# Reading an antibody interface, substitution by substitution

The target is spermidine N(1)-acetyltransferase from Moraxella: MTVTICRTEQKYAEDVQKLYTNPSVFAQTLHLPSQSNDNWKKWLGNIPDNVHSFVAIIKDNDKETVVGNIALRIETNERRKHIGNFVIAVSDEFQGQGIGKALLTTILDLADNWLNLKRVELTVYTDNQKAIALYQKFGFVIEGEHKAFAFRNGEFVNAYTMARIKA

The starting binder is an antibody Fv: VH: QVQLQQSGAELVRPGTSVKVSCKASGYNFIDYYAQWIKQRPGQGLEWIGVIMPLFGKSDYNANFKGKATLTADKSSSIVYMQLSSLTSDDSAVYFCARQPNLAEPYAAYWGQGTTLTVSS VL: DVVMTQTPLSLPVSLGDQASISCSSSQSLLHINGDTELHWYLQKPGQSPKLLIYKVSNRASGVPDRFSGSGSGTYFTLKISRVEAEDLGVYFCSQSLRRRFTFGGGTKLEIK

Predicted starting complex, target first:
Amino acid sequence: MTVTICRTEQKYAEDVQKLYTNPSVFAQTLHLPSQSNDNWKKWLGNIPDNVHSFVAIIKDNDKETVVGNIALRIETNERRKHIGNFVIAVSDEFQGQGIGKALLTTILDLADNWLNLKRVELTVYTDNQKAIALYQKFGFVIEGEHKAFAFRNGEFVNAYTMARIKA
Amino acid sequence: QVQLQQSGAELVRPGTSVKVSCKASGYNFIDYYAQWIKQRPGQGLEWIGVIMPLFGKSDYNANFKGKATLTADKSSSIVYMQLSSLTSDDSAVYFCARQPNLAEPYAAYWGQGTTLTVSS
Amino acid sequence: DVVMTQTPLSLPVSLGDQASISCSSSQSLLHINGDTELHWYLQKPGQSPKLLIYKVSNRASGVPDRFSGSGSGTYFTLKISRVEAEDLGVYFCSQSLRRRFTFGGGTKLEIK
């Protein structure tokens, strides 16, 4: 099973929609499950220049399946252009197979070596221990906690803000 | 299937410039780093530099700054290496190479090589 | 940049012998993502180099299991359990941190 990371394109809209409508993935993001395929096609066809989006693809007998997505957004305010924020989603079926590591490696290489970002940041639900451990491995530290950050499965959940400062 | 097809052998005079091409097929080349490597006859491999076609940005071995210039033509899927102010020390085989994906930085695919002979 | 030192420079063998090639680096090749960015290439006469082993111990597609890689930190070894004629050529170790490649000087595996 070969994992490929490539740029997100409109042709992946159906697979990306499936990724984000999976209950375990949806529960870890702010996306609502009712988003249409047409909305996904529009979004992926019009990715802004300050957003760098990549998909993780598994090939099996020439059939490609999107199993992960990461998007890095660069702040556009002149005084904040050294900052990036990202979101990441990995298919539950493929967790533990290094897909999150590969996606994160891709955007951090871009941030550090080509975009010269000083700060990369993220928001993660406090109960997502697996993701938090991954981010800590990559040098992210918890900077704060937002109480009642989002509504999920009928309850309010907290989120950490985490950041990594380039030395 | 991934293929990297390089331009043919070059016989050139000292003091001139040459441009070697590497045409990519079987993948969207804009999404991948491309590497260039030099090998003098009977000697080892020397890294020249890397280009990221998406941004048109390059990074170089210090020994090749001012000697090599890496560019990409997105419309034709070709990566170029230009060598300037040629001397006999530039006579070598030059390879382009590509990573397996964006997250794994090693040369999984190699072009066939371009032989450059600089002769007075 | 990271300096790669490879020994021996020449390794004469008989077919069927075990072969071992060493590679050391001037600094740790451990990436923050947990990978160790040490790779091995084989260049047969008249050919381009080909990927043999990636990230210390992973065989590239089509590479026989008689090839194995090991090591950590700054010291690494490539082993061939039973040398065959198709294994002859020059072996290079390489590091790839920050996509700035450096290579060992090469080890020529040849028939004695």

The site centers on a helical stretch of the target from K101 to L115. Nearby lie strand residues V3 to R7, H52 and F54, and another helix bearing F138. Binder residues take H: for the heavy chain or L: for the light chain, while target residues have no prefix. Numbering is sequential along each chain.

All structures and binding effects here are computed, not measured. Each step is compared with the parent sequence, the best design up to that point.

## 1. What does H:Y32E/H:Y33F/L:I32T do?

H:Y32 grazes T4 and I5, H:Y33 hydrogen-bonds to D109 and W114 while resting against W114, and L:I32 leans on F138.

The result is a large predicted loss, and the parent sequence stays. No reliable pose emerges. Removing the hydrogen-bonding hydroxyl of H:Y33 may contribute, but the substitutions cannot be separated.

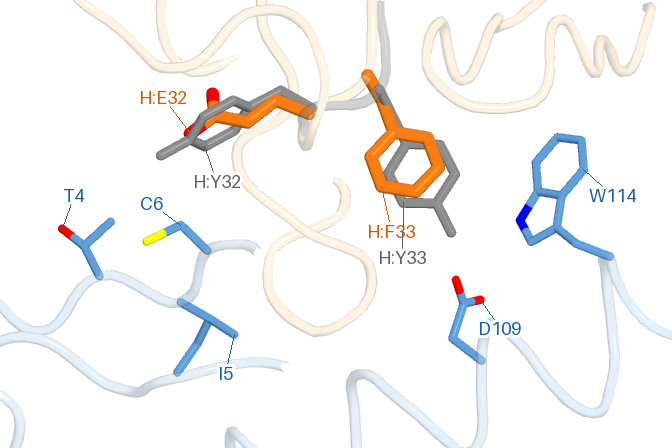
H:Y33F/H:Y32E overlaid on the parent's pose near T4, I5, D109 and W114, with old side chains gray, new ones orange and target residues blue. Only one of the repeated predictions is pictured each time, with dashes for its possible hydrogen bonds; the description keeps to bonds found in a majority of the models.

## 2. How does H:Y32F fare?

This removes the hydroxyl from the tyrosine that skims T4 and I5.

Predicted binding is essentially unchanged, so the tyrosine stays. Phenylalanine makes the same faint contacts, suggesting that the hydroxyl adds little here.

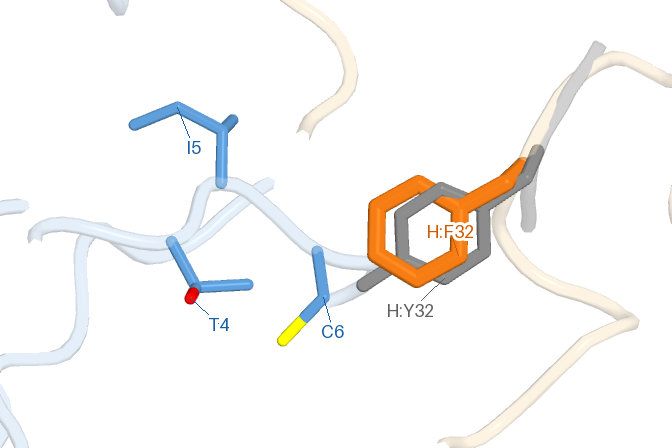
H:Y32F beside T4, I5 and C6.

## 3. What follows from H:M52F/H:P105F/L:F101T?

H:M52 lies against W114. Neither H:P105 nor L:F101 has a consistent contact with the target.

The trio comes out ahead in the prediction and becomes the parent sequence. H:F52 reaches L110 as well as W114, H:F105 settles against T105 and D109, and L:T101 stays out of contact. Elsewhere, L:R99 gives up its salt bridge to D109 and picks up N113. The new rings plausibly cover the helix more fully, though no single substitution can take the credit.

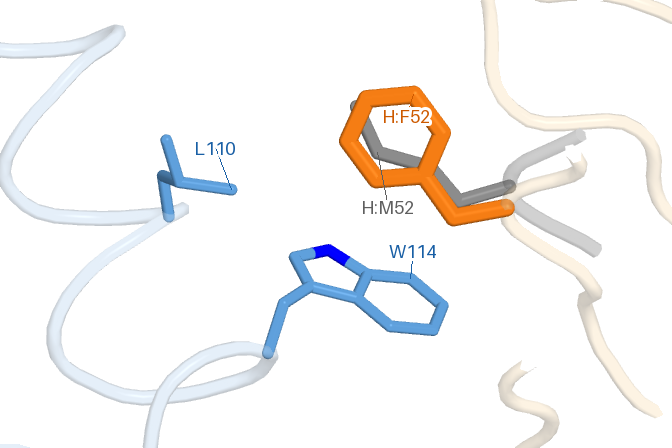
H:M52F with L110 and W114.

## 4. What about H:I30V/H:D31T/L:D35T?

H:I30 brushes R7. H:D31 forms a salt bridge with R7, though it sits near the like-charged E9, and L:D35 pairs with K101.

This is predicted to impair binding severely and is dropped. H:T31 still touches R7, but without a charge, while H:V30 and L:T35 lose touch with the target. L:N33 also slips off K101. Losing the acidic partners of R7 and K101 is the likely cost.

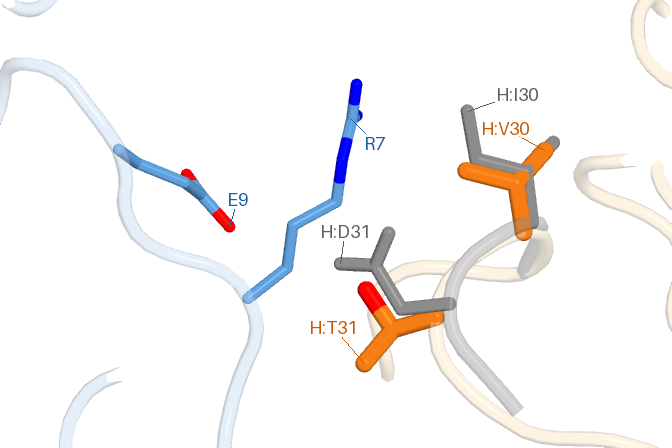
H:D31T/H:I30V near R7 and E9.

## 5. Where does H:D31W/H:Y32V/L:N33H lead?

H:D31 pairs with R7, and H:Y32 lightly touches I5 and C6. L:N33 nestles against K101 and F138 and hydrogen-bonds to T105.

The variant falls far behind in the prediction and is set aside. Without a dependable pose, the cause is uncertain, although larger rings have replaced small polar side chains that had specific partners.

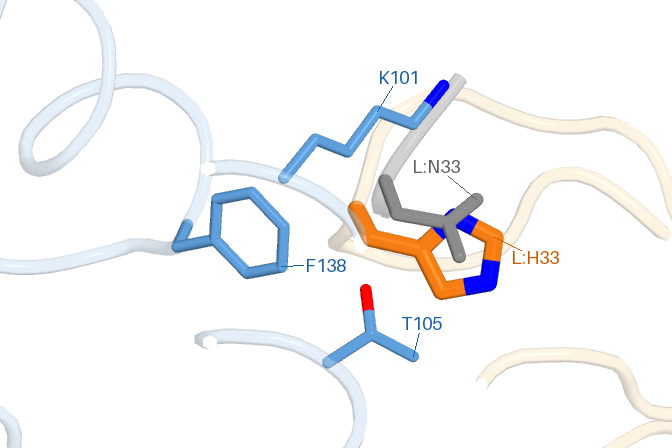
L:N33H with K101, T105 and F138.

## 6. What happens with H:Y33K?

The tyrosine lies against W114 and hydrogen-bonds to both it and D109.

Lysine brings a predicted gain and joins the parent sequence. It forms a salt bridge with D109 while keeping contact with W114. The fit likely reflects lysine's construction: a hydrocarbon stem can lie along an aromatic ring while the positive tip meets an acid. Next door, H:Y32 gains a hydrogen bond to the I5 backbone.

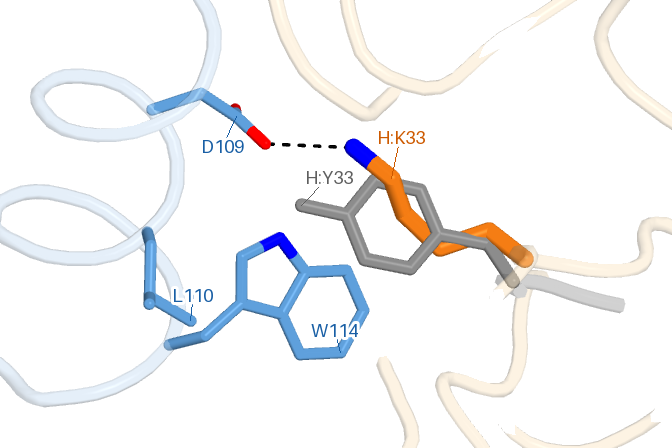
H:Y33K among D109, L110 and W114.

## 7. How does H:Y32F/H:L102R/L:D35S compare?

H:Y32 now bonds to the I5 backbone, H:L102 sits among I5, F54 and T106, and L:D35 pairs with K101.

A steep predicted loss leaves the parent sequence in place, and the variant has no trustworthy pose. H:Y32F was harmless in an earlier background, so suspicion falls more on pushing a charge into a largely nonpolar patch and on removing the partner of K101.

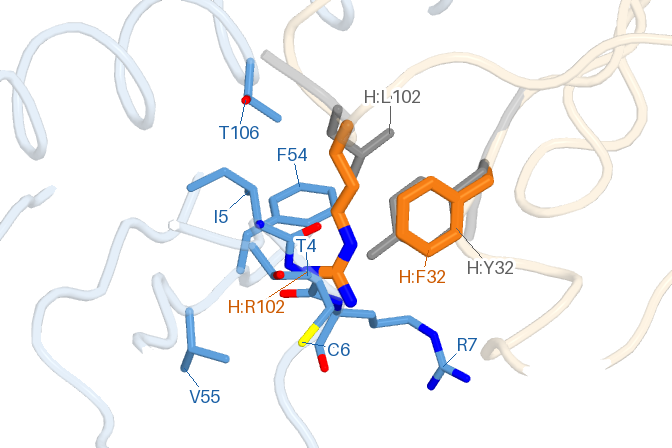
H:L102R/H:Y32F overlaid on the parent's pose near I5, F54 and T106.

## 8. What does L:E37Q change?

L:E37 makes no lasting contact with the target, and the substitution swaps its acid for a neutral amide.

It is predicted to improve binding and is carried forward. The glutamine makes no lasting contact either, and H:Y32 loses its backbone hydrogen bond, so the contacts do not explain the gain. An indirect effect on charge balance or loop shape is possible.

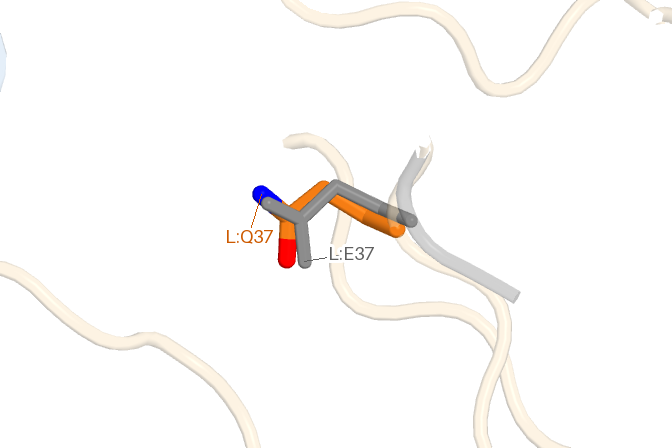
L:E37Q, with no target residue close enough to draw.

## 9. What comes of H:Y32T/H:P100E/H:A107S?

H:Y32 skims T4, I5 and C6, while H:P100 and H:A107 do not engage the target.

The prediction is about level, and the parent sequence is retained. None of the new side chains holds a contact, though L:I32 picks up L108. The ring at H:32 appears dispensable in this setting.

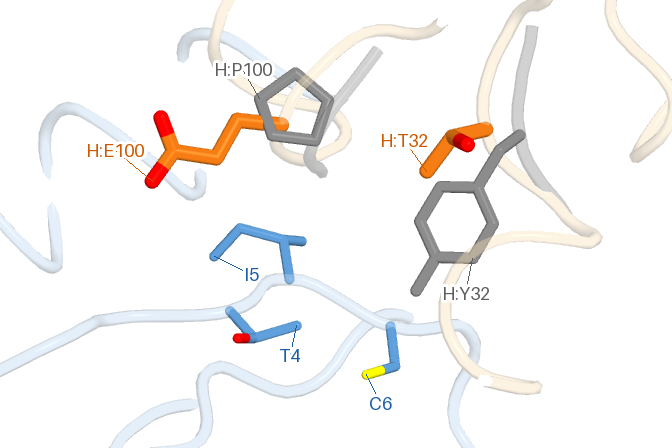
H:Y32T/H:P100E near T4, I5 and C6.

## 10. How does H:N101K/L:I32L/L:D35N turn out?

H:N101 rests on T4, L:I32 rests on F138, and L:D35 forms its salt bridge with K101.

The combination produces a large predicted loss and is discarded. L:L32 keeps F138, but H:K101 only grazes T2 and V3. L:N35 has no steady partner, and L:N33 again loses K101. Asparagine resembles aspartate in shape, which hints that charge matters at L:35, though H:N101K may share the blame.

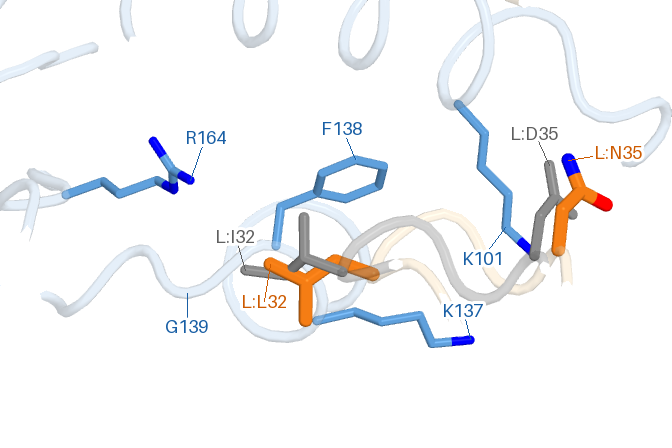
L:I32L/L:D35N near K101, K137, F138 and R164.

## 11. What is the effect of L:N33F?

The asparagine fits against K101, T105 and F138, with a hydrogen bond to T105.

Phenylalanine comes out far behind in the prediction, so asparagine stays. The ring still touches T105 and F138, and the residue's backbone bonds to K101. However, the T105 hydrogen bond disappears and L:I32 loses F138. This spot seems to need a compact polar side chain, and a bulky ring may crowd its neighbor.

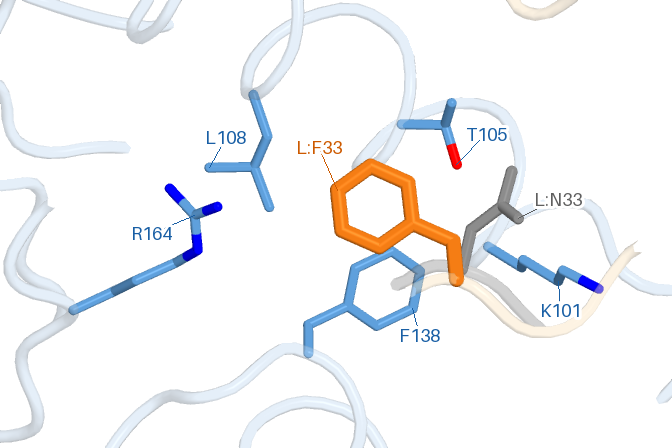
L:N33F among K101, T105 and F138.

## 12. What does H:L54V do?

H:L54 lies against R7.

Shortening it leaves predicted binding about where it was, and leucine is kept. Valine also reaches R7, so either nonpolar side chain seems adequate.

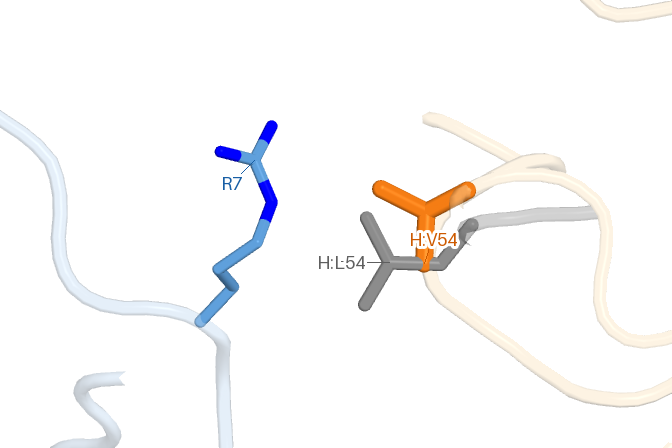
H:L54V beside R7.

## 13. And L:I32A?

The isoleucine leans on F138, and alanine removes most of its bulk.

The prediction shows little change, and the parent sequence stands. Alanine merely brushes K137, F138 and R164, implying that close packing from this position is not essential.

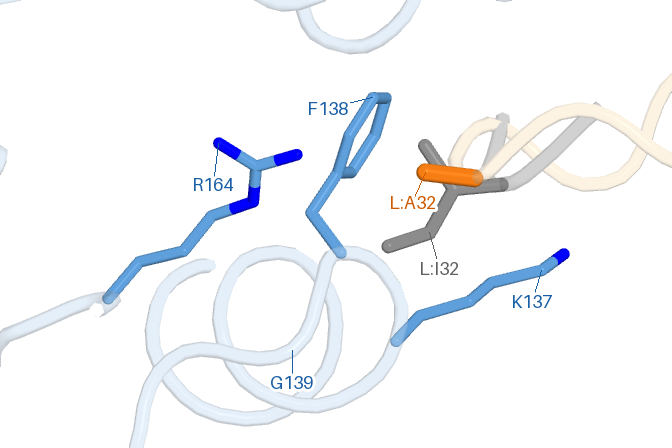
L:I32A near K137, F138 and R164.

## 14. What happens with H:N101R/H:F105I/L:R99M?

H:N101 touches T4, and H:F105 covers T105 and D109. L:R99 lies along N113 and W114 and hydrogen-bonds to the N113 backbone.

Together they are predicted to impair binding sharply and are not kept. H:R101 only skims T2 and V3, H:I105 loses contact, and L:M99 touches D109 and N113 without the hydrogen bond. H:A103 also comes away from A102. A looser hold along the helix is a plausible cause, with individual contributions unknown.

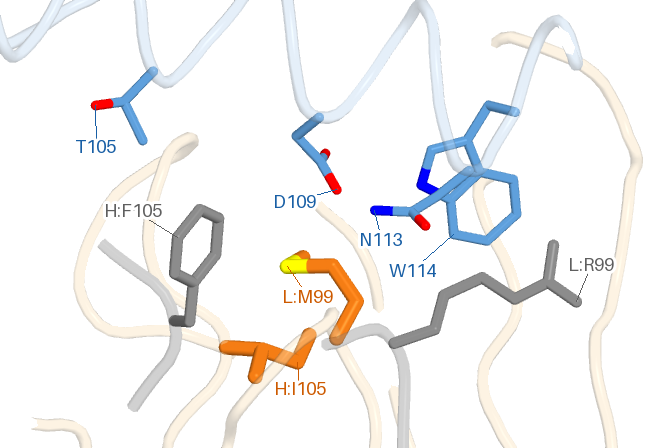
L:R99M/H:F105I near T105, D109, N113 and W114.

## 15. How does H:N28T compare?

H:N28 has no consistent contact with the target.

The variant roughly ties with the parent sequence in the prediction and is not adopted. Threonine makes no steady contact either, as might be expected of a peripheral position.

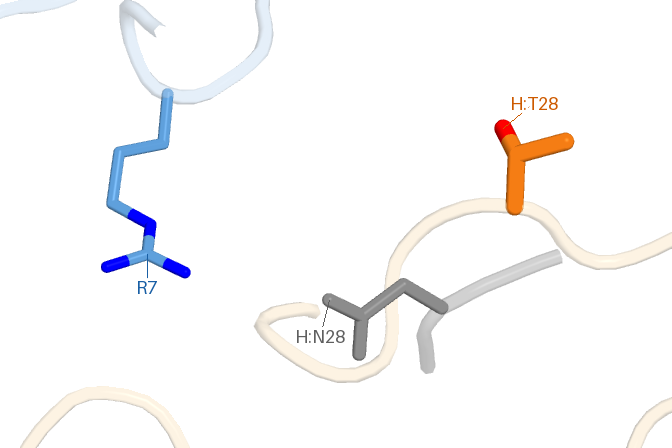
H:N28T near R7.

## 16. What follows from L:I32Y?

Here the isoleucine against F138 becomes a larger aromatic residue.

Predicted binding holds about steady, so isoleucine remains. Tyrosine touches L108 as well as F138 and hydrogen-bonds to the D109 backbone. Those additions bring no clear benefit, which, alongside the alanine result, suggests a tolerant position.

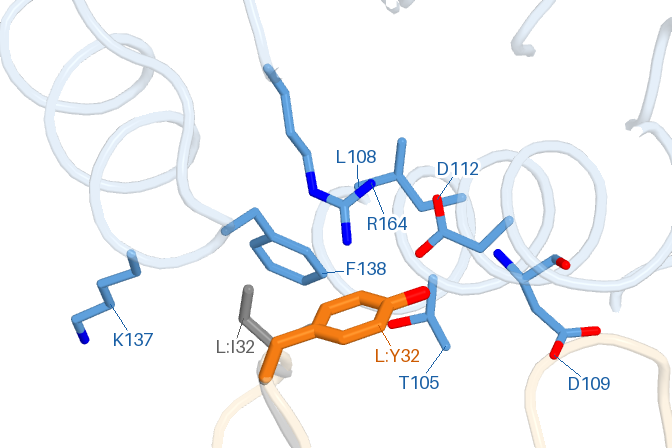
L:I32Y near L108, D109 and F138.

## 17. What does H:Y106F change?

H:Y106 does not consistently touch the target, and the substitution removes its hydroxyl.

There is no appreciable predicted change, and the parent sequence stays. Phenylalanine also remains out of contact, so the hydroxyl probably has little role at the interface.

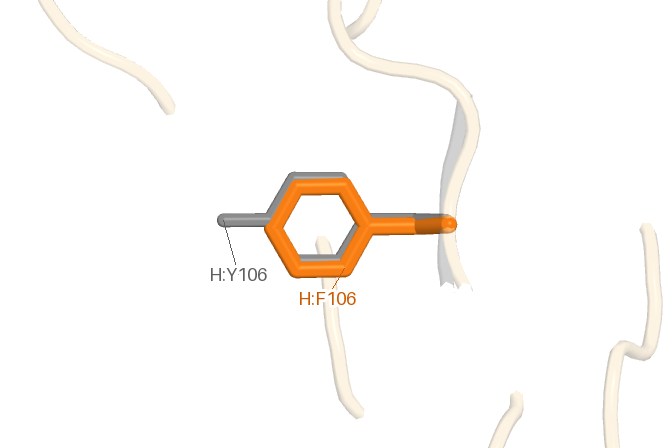
H:Y106F, with no target residue close enough to draw.

## The resulting design

The best design carries H:Y33K/H:M52F/H:P105F/L:E37Q/L:F101T. It comes out far ahead of the start in the prediction, with a confidently modelled interface.

Its sequence is: VH: QVQLQQSGAELVRPGTSVKVSCKASGYNFIDYKAQWIKQRPGQGLEWIGVIFPLFGKSDYNANFKGKATLTADKSSSIVYMQLSSLTSDDSAVYFCARQPNLAEFYAAYWGQGTTLTVSS VL: DVVMTQTPLSLPVSLGDQASISCSSSQSLLHINGDTQLHWYLQKPGQSPKLLIYKVSNRASGVPDRFSGSGSGTYFTLKISRVEAEDLGVYFCSQSLRRRTTFGGGTKLEIK

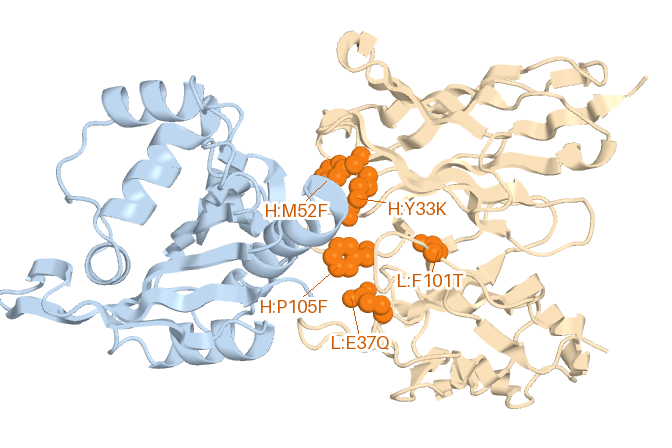
The whole final complex, with the target pale blue, the binder pale orange and side chains that differ from the start as orange spheres.

## What this target wants

The predictions favor nonpolar coverage of the helix, combined with well-placed charges. W114 gathers H:V50, H:F52 and the long side chains of H:K33, H:K57 and L:R99, the last also bonding to the N113 backbone. H:F55 covers the target's H52, L110 and L115, H:F105 lies over T105 and D109, and H:L102 fills the patch formed by I5, F54 and T106.

Among polar residues, the clearest predicted preferences are lysine at H:33, facing D109, and a small hydrogen-bonding asparagine at L:33, facing T105. Neutral glutamine is favored over glutamate at L:37, for reasons the contacts leave open. Aspartates at H:31 and L:35, opposite R7 and K101, also look worth keeping: every variant replacing either suffers a large predicted loss, though always alongside other substitutions.

The predictions argue against a bulky ring at L:33 and, less directly, against long basic side chains at H:101 or H:102. They leave room for variation at H:28, H:32, H:54, H:106 and L:32, where the single substitutions tried make little difference.